# Nanobody edits against an archaeal nicotinamide-nucleotide adenylyltransferase

The nanobody covers a patch of strands, loops and flanking helices on archaeal nicotinamide-nucleotide adenylyltransferase, where nonpolar side chains lie among lysines and exposed backbone. All structures and outcomes here are computed, so experiments might show something different.

Target: MKRSKPVSLFIGRFQPFHRGHLSALRWIAARSSKVIVAIGSADKGYEPENPFTSSERIRMVRGQLKDAGLLKKCLIAQVTDVNDNNRWVQHVDANVPKYDMAYSNNALVKRLMRKAGREVGAIPFFKRAVYDATKIRGRMRQGREWQARVPRKVLFVLKRMKAEERVRGL

Starting nanobody: EVQLVESGGGLVQAGGSLGLSCSASGLDFDDAVMGWYRQAPGKQREFVARIFGDIFPEYADTVKGRFTISRDNAKNTVYLQMNSLKPEDTAVYYCSSNSAGFSTYWGQGTLVTVSS

Numbering runs sequentially along each chain and follows no antibody scheme. The binder's CDR2 lies over target L75 and P97, CDR3 meets target Q78, T80 and N95, and CDR1 reaches target I58 and R62. Each variant is made from the best design so far, called the parent.

## I55->W and F56->W

This double variant is predicted to be a stronger binder than the parent. Binder I55 offers only a backbone hydrogen bond to target K34, whereas W55 rests against target K34, C74 and L75. W56 keeps the target partners of F56: V7, K34, I36, L75 and P97. The larger rings probably bury more nonpolar surface, though this variant cannot separate their effects. Elsewhere, binder R50 gains a hydrogen bond to the target V96 backbone, and binder D31 loses its salt bridge with target R62. Both edits carry forward.

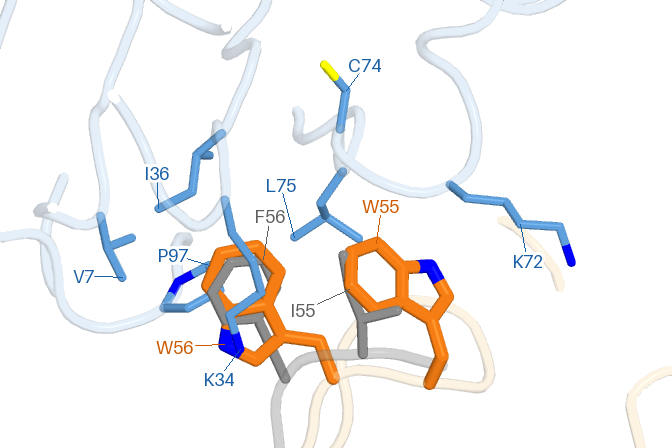
I55->W and F56->W near target K34, C74, L75 and P97, with old side chains gray, new ones orange and target residues blue. In every panel, a dashed line is a polar contact in that particular model; the text follows the consensus of the predictions, so the two can differ.

## E58->D

The E58->D mutant looks like a large step backward in predicted binding. Binder E58 lies against target P97 and hydrogen-bonds to the target K98 backbone, while the variant cannot be placed reliably. Aspartate keeps the charge but may be too short to reach. E58 stays.

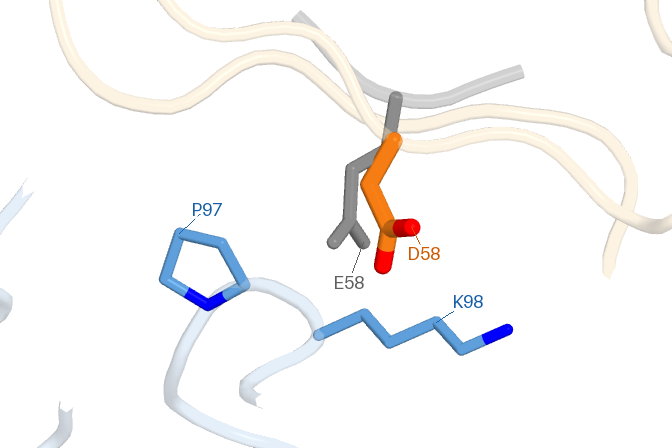
E58->D beside target P97 and K98.

## R50->Y

As modelled, R50->Y looks like a far worse binder than the parent. Arginine donates hydrogen bonds to the backbone of target A94 and V96. With tyrosine, no dependable pose emerges, perhaps because one hydroxyl on a rigid ring cannot bridge both carbonyls. The edit is dropped.

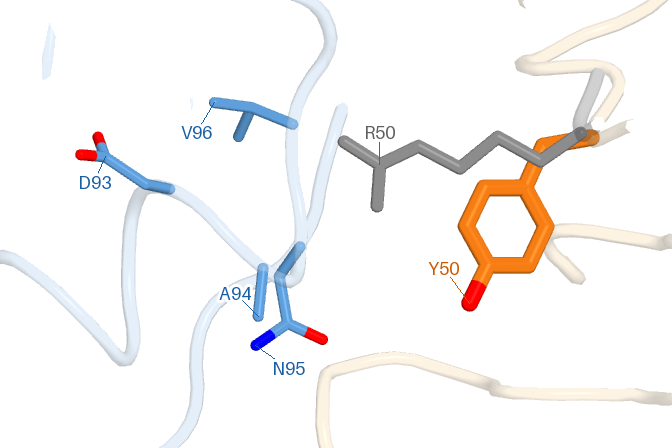
R50->Y near target D93, A94, N95 and V96.

## R50->L

R50->L sharply reduces predicted target engagement relative to the parent. Leucine's side chain has no donor for the target A94 and V96 backbone, a plausible cause, although the variant's own contacts are uncertain. R50 stays.

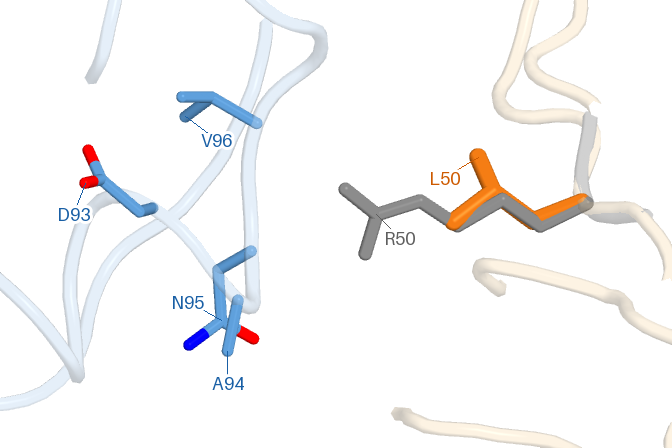
R50->L near target A94 and V96, with the variant laid onto the parent's pose.

## F52->Y

With F52->Y in place, predicted binding falls steeply. Binder F52 nestles among target L75, N95, V96 and P97, and the variant has no trustworthy placement. The added hydroxyl may crowd this spot or disturb nearby hydrogen bonds. The parent is unchanged.

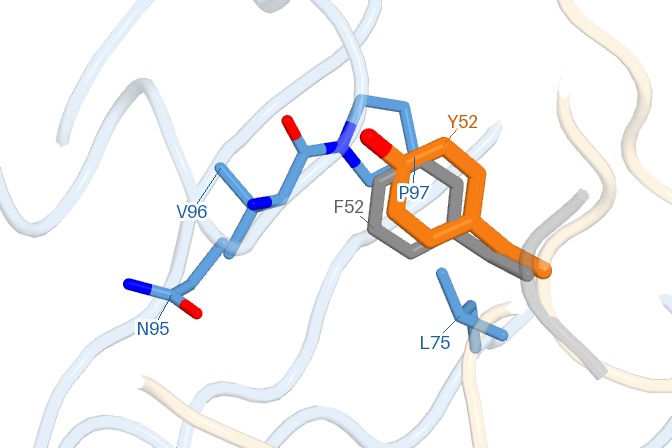
F52->Y among target L75, N95, V96 and P97.

## E58->Q

The E58->Q variant is predicted to be a weaker binder than the parent. Its pose is too uncertain to show whether the contacts with target P97 and K98 survive. Glutamine has glutamate's length without its charge, suggesting that the carboxylate matters as well as reach. E58 is retained.

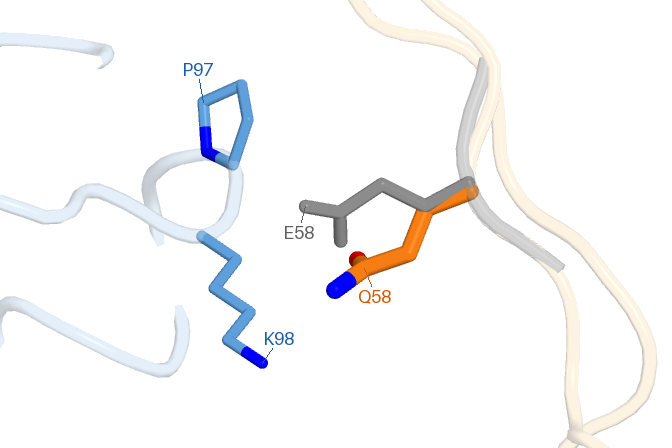
E58->Q beside target P97 and K98.

## R50->H

Honestly, the R50->H mutant looks like a major setback in the prediction. No reliable arrangement replaces arginine's bonds to target A94 and V96. Histidine can donate a hydrogen bond, but it is shorter and mostly neutral, and so probably a poor substitute. It is discarded.

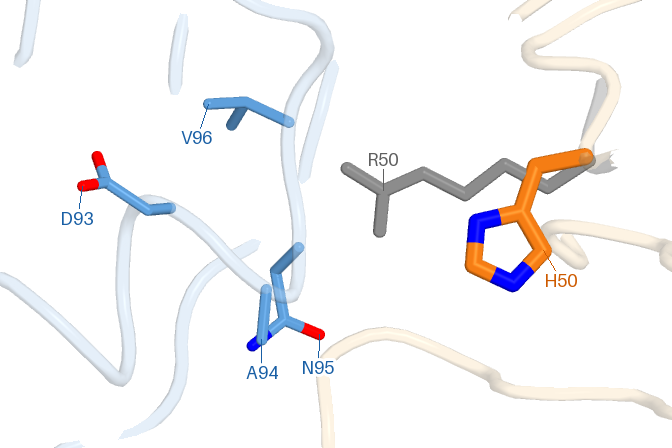
R50->H near target D93, A94, N95 and V96.

## D31->M

As modelled, the D31->M variant looks like a better binder than the parent. Binder D31, already without its salt bridge, only grazes target Q78. M31 settles against target I58 and Q78. A flexible nonpolar chain likely suits that isoleucine better than an unpaired charge does. M31 carries forward.

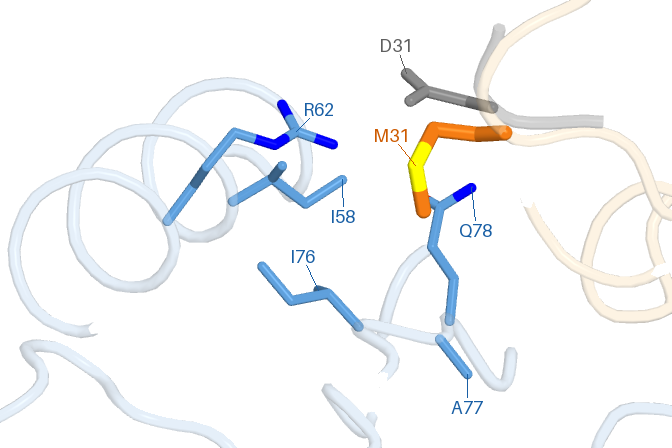
D31->M near target I58, R62, I76, A77 and Q78.

## N98->R

N98->R improves predicted target engagement relative to the parent. In CDR3, binder N98 hydrogen-bonds to target N95, whereas R98 only brushes target A94 and N95. Binder F102 also loses contact with target D43. These contacts do not explain the gain, but R98 joins the parent.

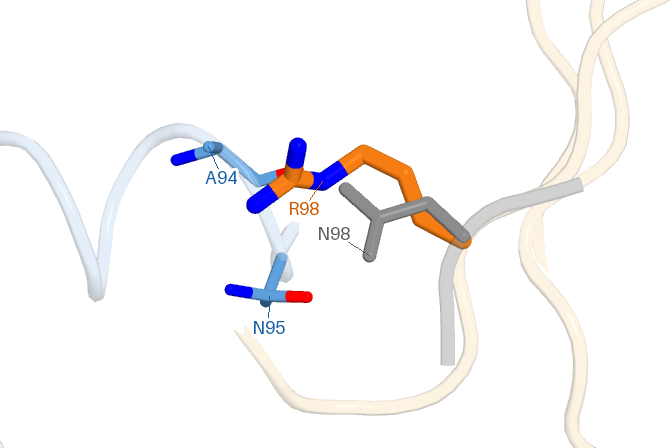
N98->R beside target A94 and N95.

## G101->D

With G101->D in place, computed binding falls. The backbone of binder G101 hydrogen-bonds to target N95, while D101 holds no lasting contact. Binder A100 also loses its backbone bonds to target T80, although binder F102 picks up target Q78. Glycine may allow a loop shape that aspartate disfavors. G101 stays.

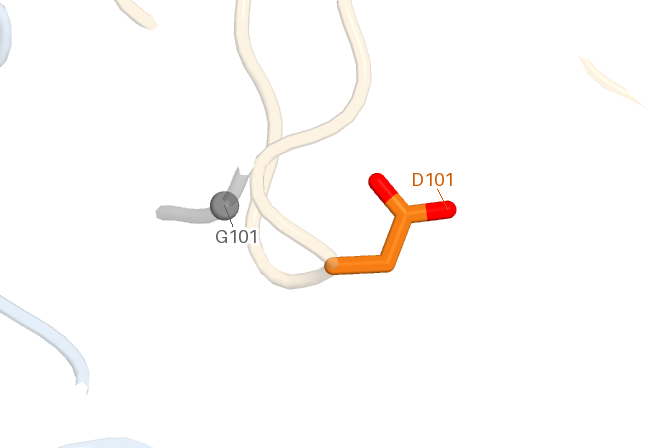
G101->D with the parent laid onto the variant's pose and no target residue close enough to draw.

## F102->W

The F102->W variant is about the same as the parent in predicted binding. Binder F102 now leans on target V82 and H91, and W102 keeps both while adding target R87. The extra contact brings no evident benefit, so F102 remains.

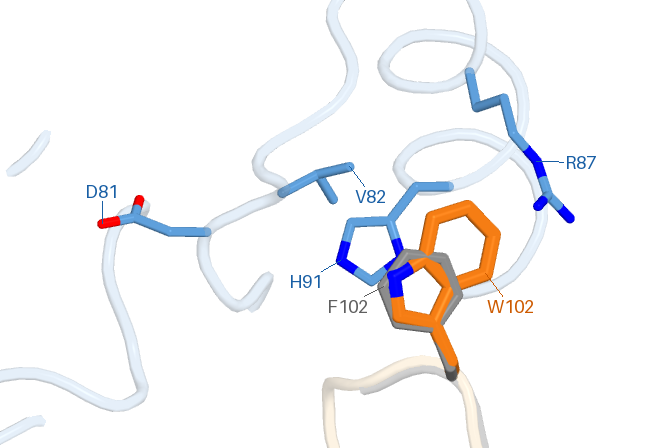
F102->W near target D81, V82, R87 and H91.

## W56->F

The W56->F reversion looks like a big step backward in modelled binding. Binder W56 spans target V7, K34, I36, L75 and P97, and with F56 the complex becomes uncertain. Phenylalanine reaches those same residues in the starting design, so tryptophan may simply cover them more fully. This supports a role for W56 in the current parent and leaves W55's separate contribution unknown. W56 stays.

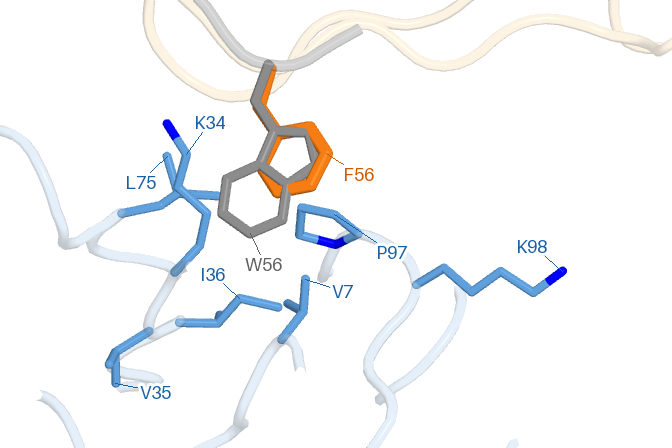
W56->F among target V7, K34, I36, L75 and P97.

## A100->G

In the prediction, A100->G looks like a better binder than the parent. G100 gives up alanine's contact with target Q78, keeps the backbone bonds to target T80 and adds one to target N95. The backbone of binder S99 gains a bond to target Q78, and binder M31 trades target Q78 for A77. Removing the methyl group plausibly lets CDR3 fit its backbone more closely. G100 carries forward.

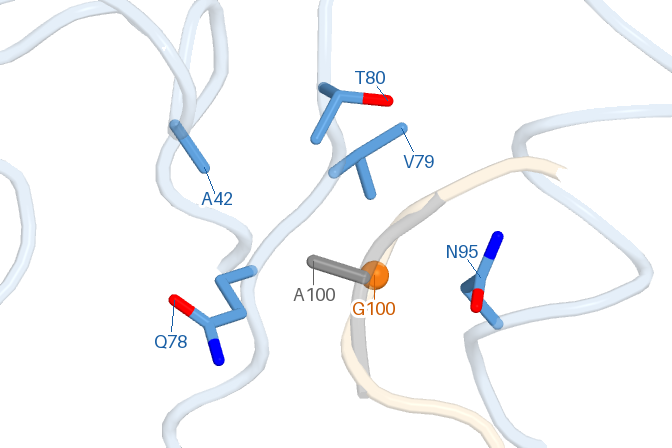
A100->G near target Q78, V79, T80 and N95.

## F52->A

F52->A greatly reduces computed target engagement relative to the parent. The variant finds no convincing pose, and a methyl group probably cannot fill the ring's place among target L75, N95, V96 and P97. The edit is dropped.

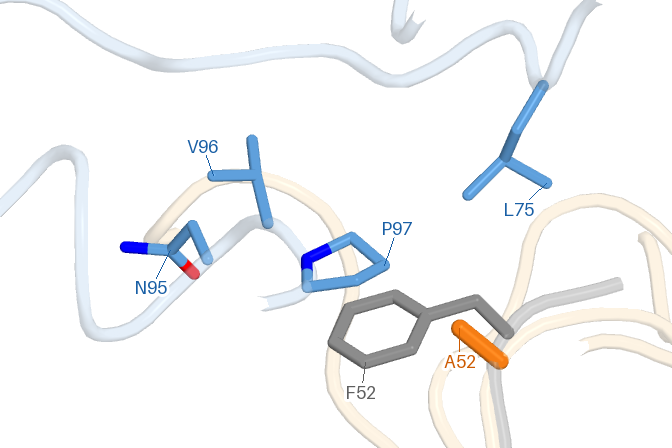
F52->A among target L75, N95, V96 and P97.

## F52->Y on the current parent

With F52->Y in a parent that now carries M31, R98 and G100, predicted binding falls. Y52 keeps the ring's contacts with target L75, V96 and P97, loses target N95, and hydrogen-bonds to the target V96 backbone. Meanwhile, binder R50 loses its bonds to target A94 and V96. The hydroxyl may be competing with arginine, so that its new bond costs more than it returns. F52 stays.

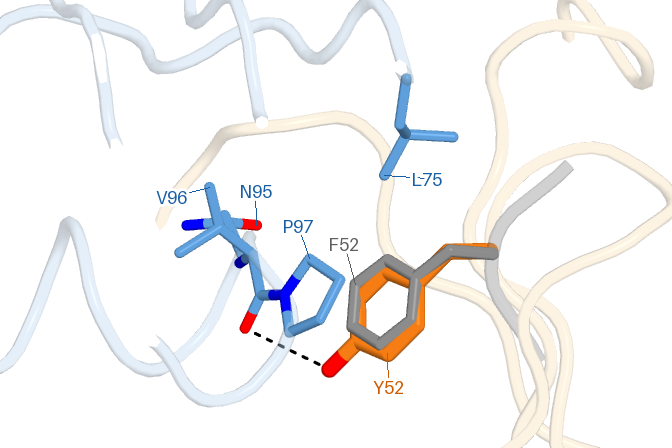
F52->Y beside target L75, N95, V96 and P97.

## F52->L and G100->H

This double variant is predicted to be a much weaker binder than the parent. With no reliable pose, its contacts are unknown. Leucine may underfill the ring's site by target L75 and P97, and histidine may disrupt the backbone bonds to target T80 and N95. Neither edit can be blamed alone, and neither is kept.

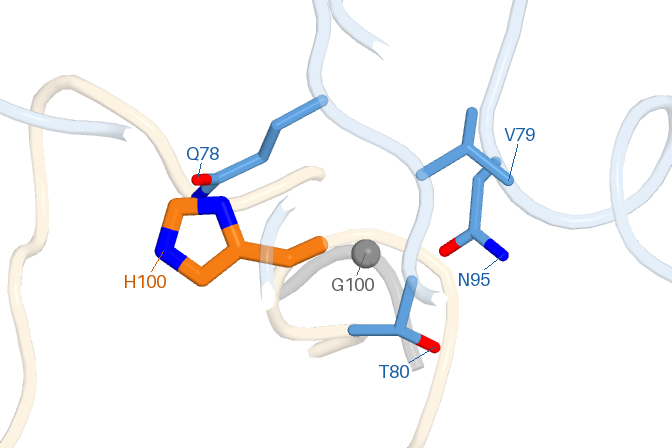
G100->H near target Q78, V79, T80 and N95, with the variant laid onto the parent's pose.

## The resulting design

The best design carries D31->M, I55->W, F56->W, N98->R and A100->G. It is predicted to bind far better than the start, and its interface is modelled with confidence.

Final nanobody: EVQLVESGGGLVQAGGSLGLSCSASGLDFDMAVMGWYRQAPGKQREFVARIFGDWWPEYADTVKGRFTISRDNAKNTVYLQMNSLKPEDTAVYYCSSRSGGFSTYWGQGTLVTVSS

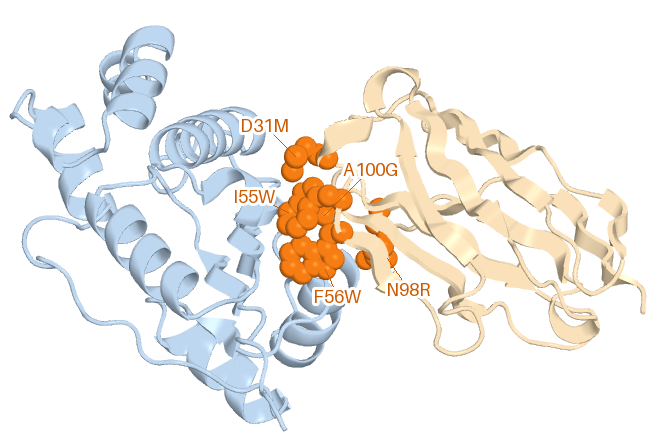
The whole final complex, with the target pale blue, the binder pale orange and side chains that differ from the start as orange spheres.

## What this target wants

The predictions favor an aromatic CDR2 over target L75 and its neighbors, with phenylalanine at binder position 52 and tryptophan at 56, accompanied by W55. Beside these rings, they favor long, charged side chains that reach target backbone: binder R50 for target A94 and V96, and binder E58 for target K98.

In CDR3, they favor glycines at 100 and 101, whose backbones bond to target T80 and N95. Binder R98 is also preferred, and in the final model it hydrogen-bonds to target A94 and N95. Binder position 102 accepts phenylalanine or tryptophan. In CDR1, nonpolar M31 suits target I58, I76 and A77.

For the binder, the predictions argue against replacing R50, shortening or neutralizing E58, shrinking F52 or W56, adding a hydroxyl to F52, or putting aspartate at 101.